Designing a minibinder against a Pseudomonas HigA2-like protein

A tryptophan, set among hydrophobic residues in a helix near the start of the chain, marked the binding site on the target, a HigA2-like helix-turn-helix domain-containing protein from Pseudomonas. The binder was a helical protein of 78 residues.

Target sequence: MTESNQAFSSIWDALEDSPAEAENMRIRTSLMTAIRDFIEVRQLSQADAAQLFNVTQPRISELQRGKIDLFSVDRLINMLAQGGMHVEVSVKTAA

Starting binder: MEKEFKKLQKKLDKEEMEYARTLAAFAQDKYMKDRGNISPSELKKLRKEVIEDFIKDNGKEPSEALRELLELIVEHFR

In silico complex, binder last:
């Protein structure tokens, strides 16, 4: 085997039809995790989280249930910014 | 292996795949937080919760192909 693989990239490469979709899933799920972690660390109720992230309570419930198809990268970045978080992006050439 | 993942995916519809992705995301998150030391019982709990969500949302049992794919995802992180 000539290329290194990370466990996380392997699962999305296995589940998604294309490398582009796999990258999108990696990013989306990472952003969703960041929001869920913020909610947990701050011990926010769903109502408080909805107000903070400027979304409805059902939207928070869907995020906490892991309904990935309901969230775009754009909307997740907007939610993170509303919550006072800074998103840093790093792009590297595939090895 | 990845060939087994691809074979099972062809048997699943779009909505079934959403639940597989949900399990993968939660397992991946736990895997990262526990530095690769996620317990088998915790993985099985995550799978059980995803199956329960499927039944609640759809009013029916998951297909055999979906159950097999969820098990392969658990094995990936074991």
């Amino acid at each position: 085997m000539t290329e290194s693989n990370q466990a996380f990239s392997s699962i999305w490469d296995a589940l998604e039809d294309s490398p582009a979709e796999a990258e999108n899933m990696r990013i989306r799920t990472s952003l969703m995790t960041a929001i869920r972690d913020f909610i947990e660390v701050r011990q926010l109720s769903q109502a408080d989280a909805a107000q903070l992230f400027n979304v409805t309570q059902p939207r928070i419930s869907e995020l906490q249930r892991g309904k990935i198809d309901l969230f775009s990268v754009d909307r997740l970045i907007n939610m993170l910014a509303q919550g006072g978080m800074h998103v840093e992006v790093s792009v590297k050439t595939a090895a | 292996m990845e060939k087994e993942f691809k074979k099972l995916q062809k048997k699943l519809d779009k909505e079934e795949m959403e639940y597989a992705r949900t399990l993968a995301a939660f397992a991946q998150d736990k895997y990262m937080k526990d530095r690769g030391n996620i317990s088998p019982s915790e993985l099985k709990k995550l799978r059980k919760e995803v199956i329960e969500d499927f039944i609640k949302d759809n009013g029916k049992e998951p297909s055999e192909a979906l159950r097999e794919l969820l098990e392969l995802i658990v094995e990936h992180f074991r």

All structures and effects described here were computed by a model, and none was measured. Each step was made on the best design so far, called the reference, and compared with it.

Step 1. Lys3→Leu was predicted to be harmless, and the reference stayed as it was. Neither side chain at this position in the binder's first helix made steady contact with the target.

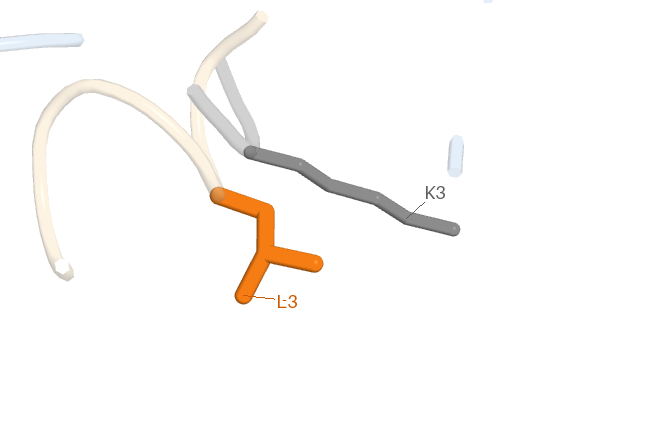
Lys3→Leu, with no target residue close enough to draw; close-ups show old side chains in gray, new ones in orange and target residues in blue. The close-ups each come from a single predicted structure, whose polar contacts are dashed; the text follows the consensus of the predictions, so the two can differ.

Step 2. Glu2→Tyr/Lys3→Leu/Asp29→Glu was predicted to bind better and became the reference. Glu2 had only grazed target Ala14, whereas the tyrosine packed against Phe8, Asp13 and Ala14. In the second helix, Glu29 stayed against target Thr33 and near the like-charged Asp37, but added a salt bridge to Arg36, probably through its longer reach. Leu3 had changed little alone, so the gain likely came from Tyr2, Glu29 or both.

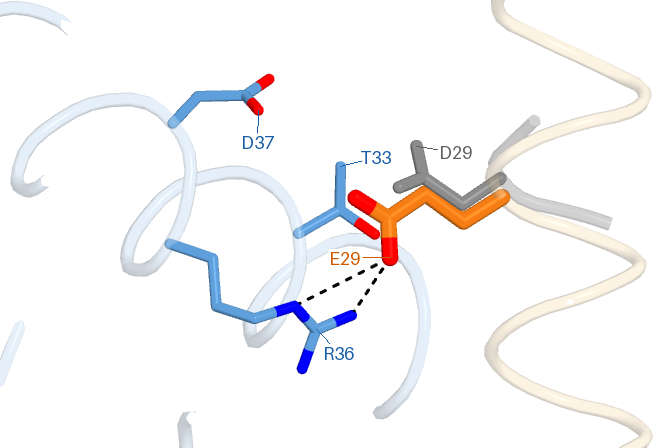
Asp29→Glu with target Thr33, Arg36 and Asp37.

Step 3. Gln9→Met was expected to leave affinity about the same and was not kept. From the first helix, glutamine had hydrogen-bonded to the backbone of target Ala14 and Leu15. Methionine lost those bonds but still packed on Leu15.

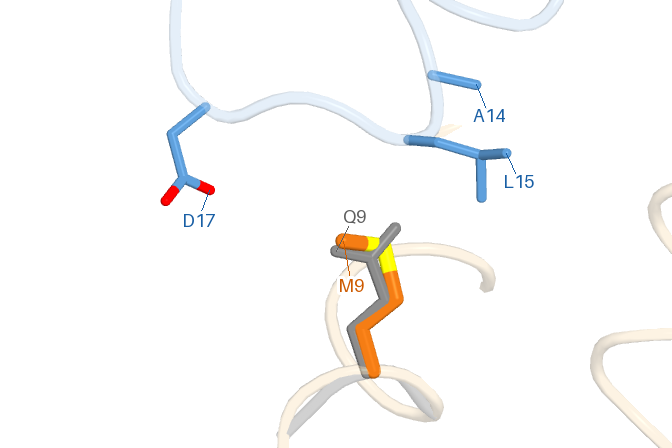
Gln9→Met with target Ala14, Leu15 and Asp17.

Step 4. Gln9→Leu was level with the reference by the score and was also set aside. It too gave up the hydrogen bonds and kept the contact with target Leu15, suggesting that hydrophobic packing sufficed here.

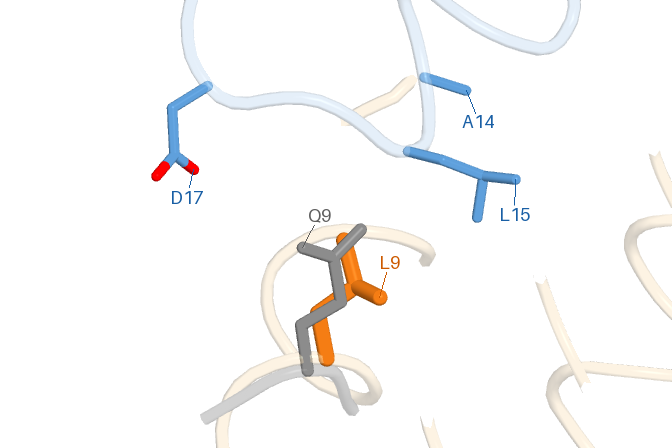
Gln9→Leu with target Ala14, Leu15 and Asp17.

Step 5. Phe26→Leu was predicted to stabilize the complex and gave a new reference. The ring, in the second helix, had lain against target Arg65 and Gly66, while leucine touched only Gly66. Elsewhere, binder Tyr19 gained a hydrogen bond to target Lys67, Ala25 packed on Ile68, and Glu29 packed on Arg36. The smaller side chain may have let the helix settle better against the target's loop.

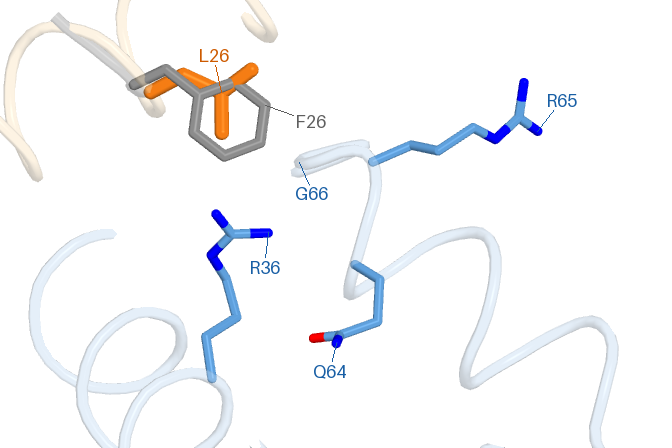
Phe26→Leu with target Arg36, Gln64, Arg65 and Gly66.

Step 6. With Glu18→Ala, the design was predicted to bind about as well, and the reference stood. This second-helix glutamate had sat against target Asp69, a like charge. Alanine kept the contact without the charge, so any repulsion apparently cost little.

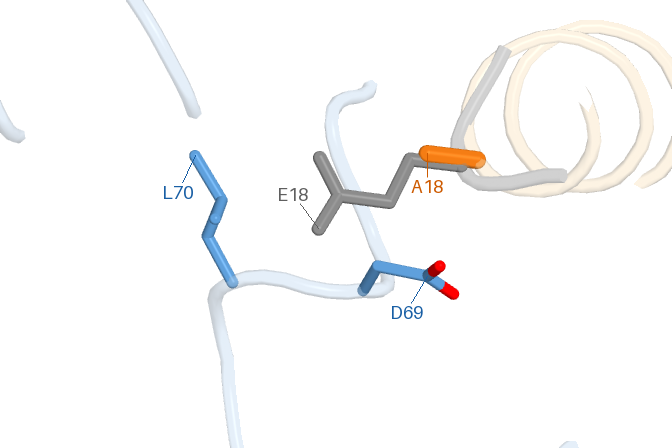
Glu18→Ala with target Asp69 and Leu70.

Step 7. Lys6→Arg was predicted to be neutral and was not adopted. The lysine, in the first helix, had merely brushed target Asp17. Arginine hydrogen-bonded to the backbone of Ala14 and Glu16, but these bonds brought no evident benefit.

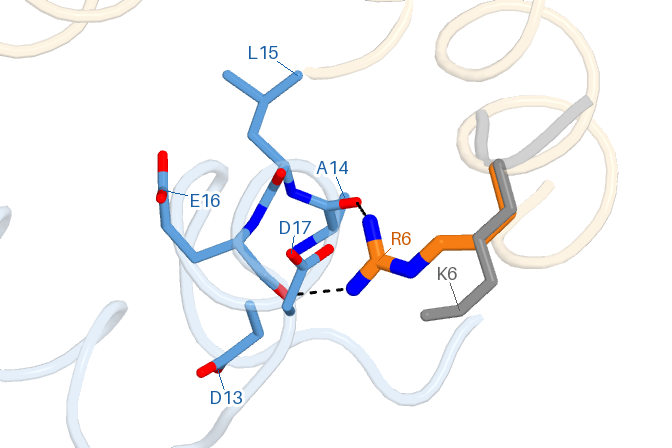
Lys6→Arg with target residues Asp13 through Asp17.

Step 8. Phe5→Val/Tyr31→Ile/Leu69→Trp was predicted to bind far worse and was discarded. Phe5, in the first helix, had covered target Ile11, Ala14 and Leu15, whereas valine scarcely reached Ala14. Ile31 met target Phe8, where Tyr31 had made no steady contact. Trp69, in the fourth helix, packed on Leu15 as leucine had, but its neighbors Ile73 and His76 lost their contacts with Leu15 and Ile11, respectively. The hydrophobic cluster seemed disrupted, whether through the lost ring, the bulky tryptophan or both, though no substitution was tested alone.

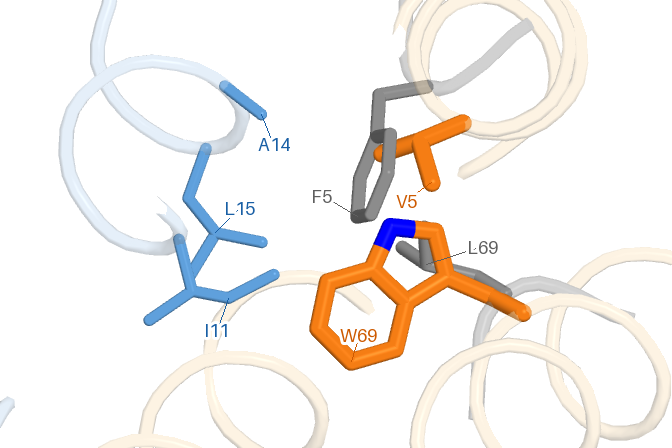
Phe5→Val and Leu69→Trp with target Ile11, Ala14 and Leu15.

Step 9. Met32→Phe was expected to have little effect on affinity and was dropped. The methionine, in the second helix, had only skimmed target Thr29 and Thr33, and the ring found no steady partner.

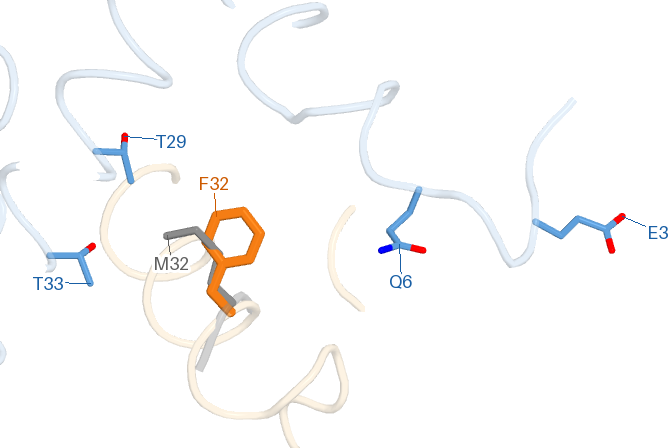
Met32→Phe with target Glu3, Gln6, Thr29 and Thr33.

Step 10. Ala24→Ser was predicted to be harmless, leaving the reference in place. Both residues packed from the second helix onto target Ile11 and Trp12. Serine was presumably small enough to fit, but its hydroxyl made no hydrogen bond to the target.

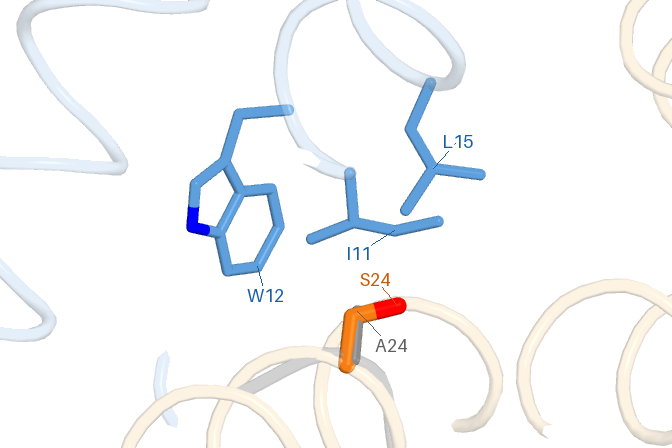
Ala24→Ser with target Ile11, Trp12 and Leu15.

Step 11. Lys6→Arg/Glu18→Ala/Tyr31→Ser was neither superior nor inferior by the score and was not kept. Arg6 bonded to the backbone of target Asp13, Ala14 and Glu16, and Ala18 again removed the like charge beside Asp69. Ser31, like the tyrosine, had no steady target contact. Combining two individually neutral substitutions with this third revealed no hidden gain.

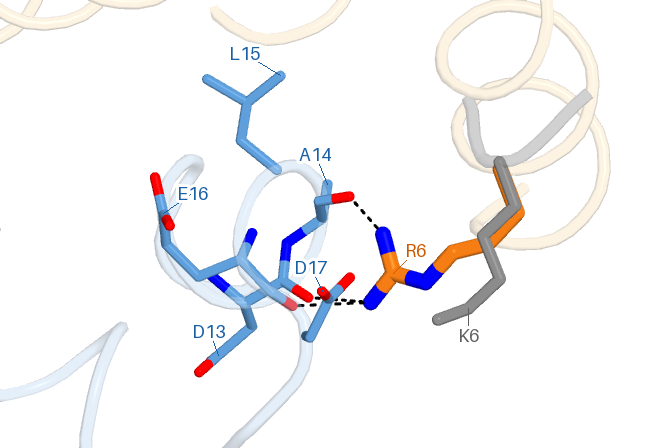
Lys6→Arg with target residues Asp13 through Asp17.

Step 12. Met32→Val was predicted to leave the stability of the complex much the same, so the reference remained. Valine lost methionine's faint contact with target Thr29 and Thr33. With both a ring and a short branched side chain tolerated, this position appeared peripheral.

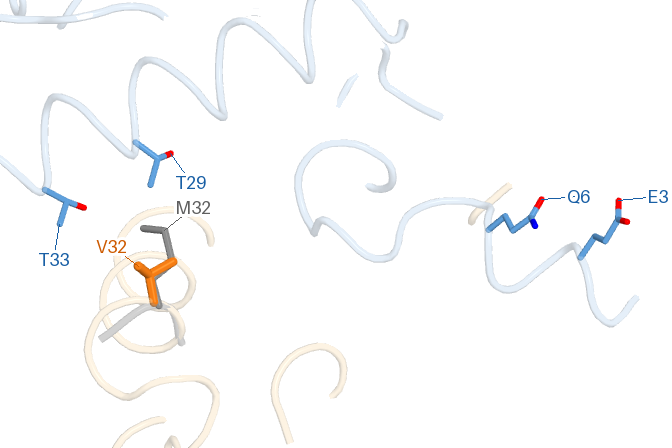
Met32→Val with target Glu3, Gln6, Thr29 and Thr33.

Step 13. Arg21→Asn was predicted to bind about equally well and was not carried forward. From the second helix, arginine had packed on target Trp12 and Met25 and formed salt bridges with Glu16 and Asp69. Asparagine lost both bridges but kept that packing and hydrogen-bonded to Asp69, while binder Glu18 no longer sat close to that acid's charge. A positive charge thus seemed dispensable here.

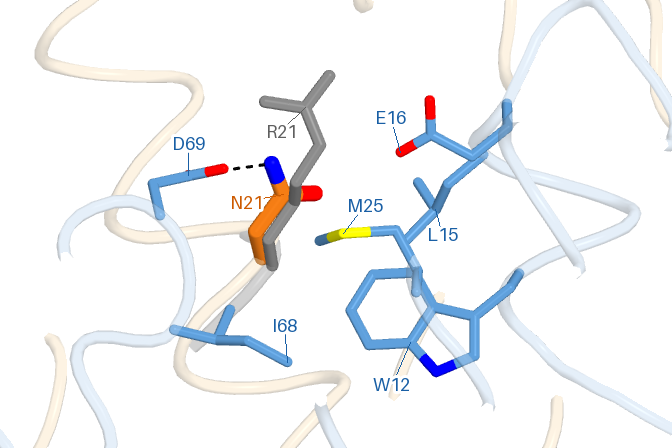
Arg21→Asn with target Trp12, Leu15, Glu16, Met25, Ile68 and Asp69.

Step 14. Glu18→Asp/Arg21→Gln/Met32→Thr was expected to reduce affinity and was rejected. Gln21 kept the packing on target Trp12 and Met25 and hydrogen-bonded to Glu16, but unlike arginine or asparagine it did not touch Asp69. Asp18 still held a negative charge beside that residue, and Thr32 lost methionine's slight contacts. Leaving Asp69 next to an acid with no partner at binder position 21 may explain the loss, though the three substitutions were not separated.

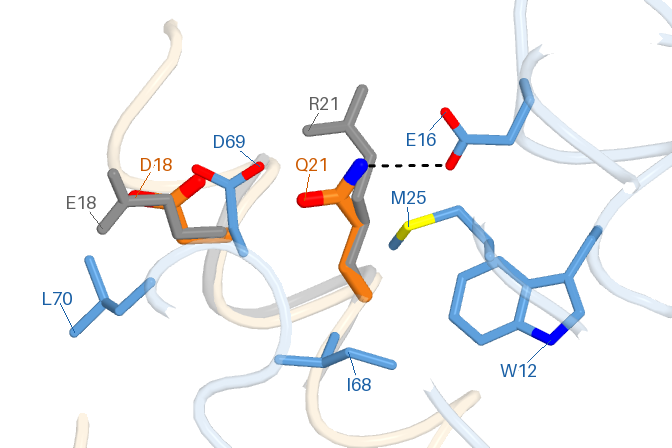
Arg21→Gln and Glu18→Asp with target Trp12, Glu16, Met25, Ile68, Asp69 and Leu70.

Step 15. For Glu18→Arg, the prediction was of essentially unchanged binding, and the reference held. Arginine replaced the like-charge pairing with a salt bridge to target Asp69 and also packed on Leu70. The improved contacts did not explain the flat result.

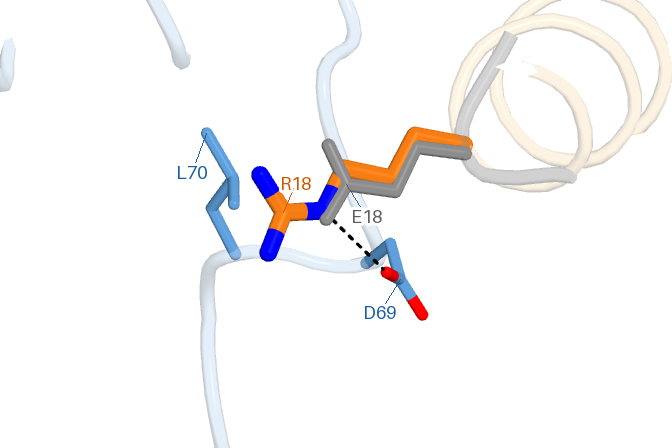
Glu18→Arg with target Asp69 and Leu70.

Step 16. Lys6→Val was predicted to be harmless and was not retained. Valine gave up lysine's glancing contact with target Asp17 and made no other. Together with the arginine result, this suggested that position 6 contributed little.

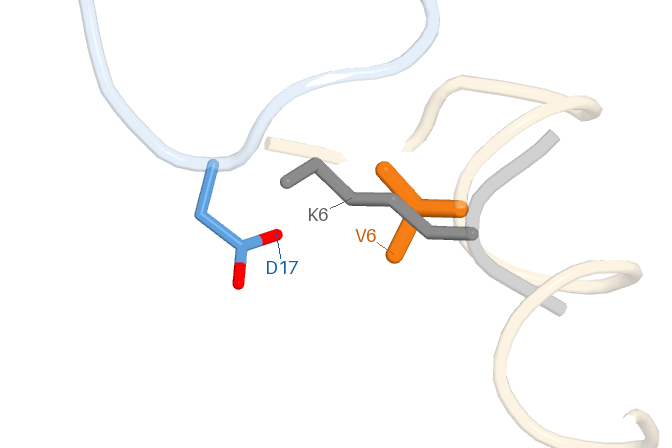
Lys6→Val with target Asp17.

The best design was the reference from step 5, carrying Glu2→Tyr/Lys3→Leu/Phe26→Leu/Asp29→Glu. It was predicted to bind far better than the starting binder, and its interface was modelled with confidence.

Final binder: MYLEFKKLQKKLDKEEMEYARTLAALAQEKYMKDRGNISPSELKKLRKEVIEDFIKDNGKEPSEALRELLELIVEHFR

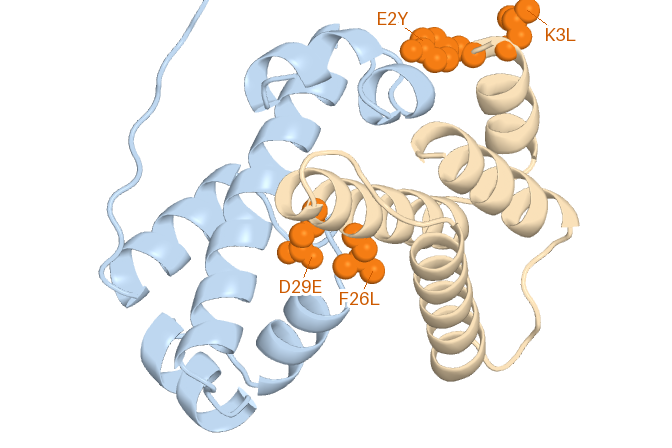
The final complex, with the target in pale blue, the binder in pale orange and side chains that differ from the start as orange spheres.

The predictions favored hydrophobic cover for target Ile11, Ala14 and Leu15, supplied by binder Phe5, Leu69, Ile73 and Phe77, with His76 alongside and Tyr2 at the edge. Target Trp12 was met by small residues at binder positions 24 and 25 and by the side chain at 21, where arginine or asparagine also engaged Asp69. Against target Gly66, leucine was preferred to phenylalanine at 26. Charged partners completed the modelled interface: binder Glu29 for target Arg36, Lys33 for Asp37, and Asp57 for Arg65 and Lys67, although the last two pairings were never varied.

Binder positions 3, 6, 9 and 32 tolerated every single substitution tried, as did 18, and extra polar contacts at 6 or 18 earned nothing. The combinations to avoid, by these predictions, were those that shrank Phe5 while enlarging Leu69, or left target Asp69 beside an acid without a partner at position 21.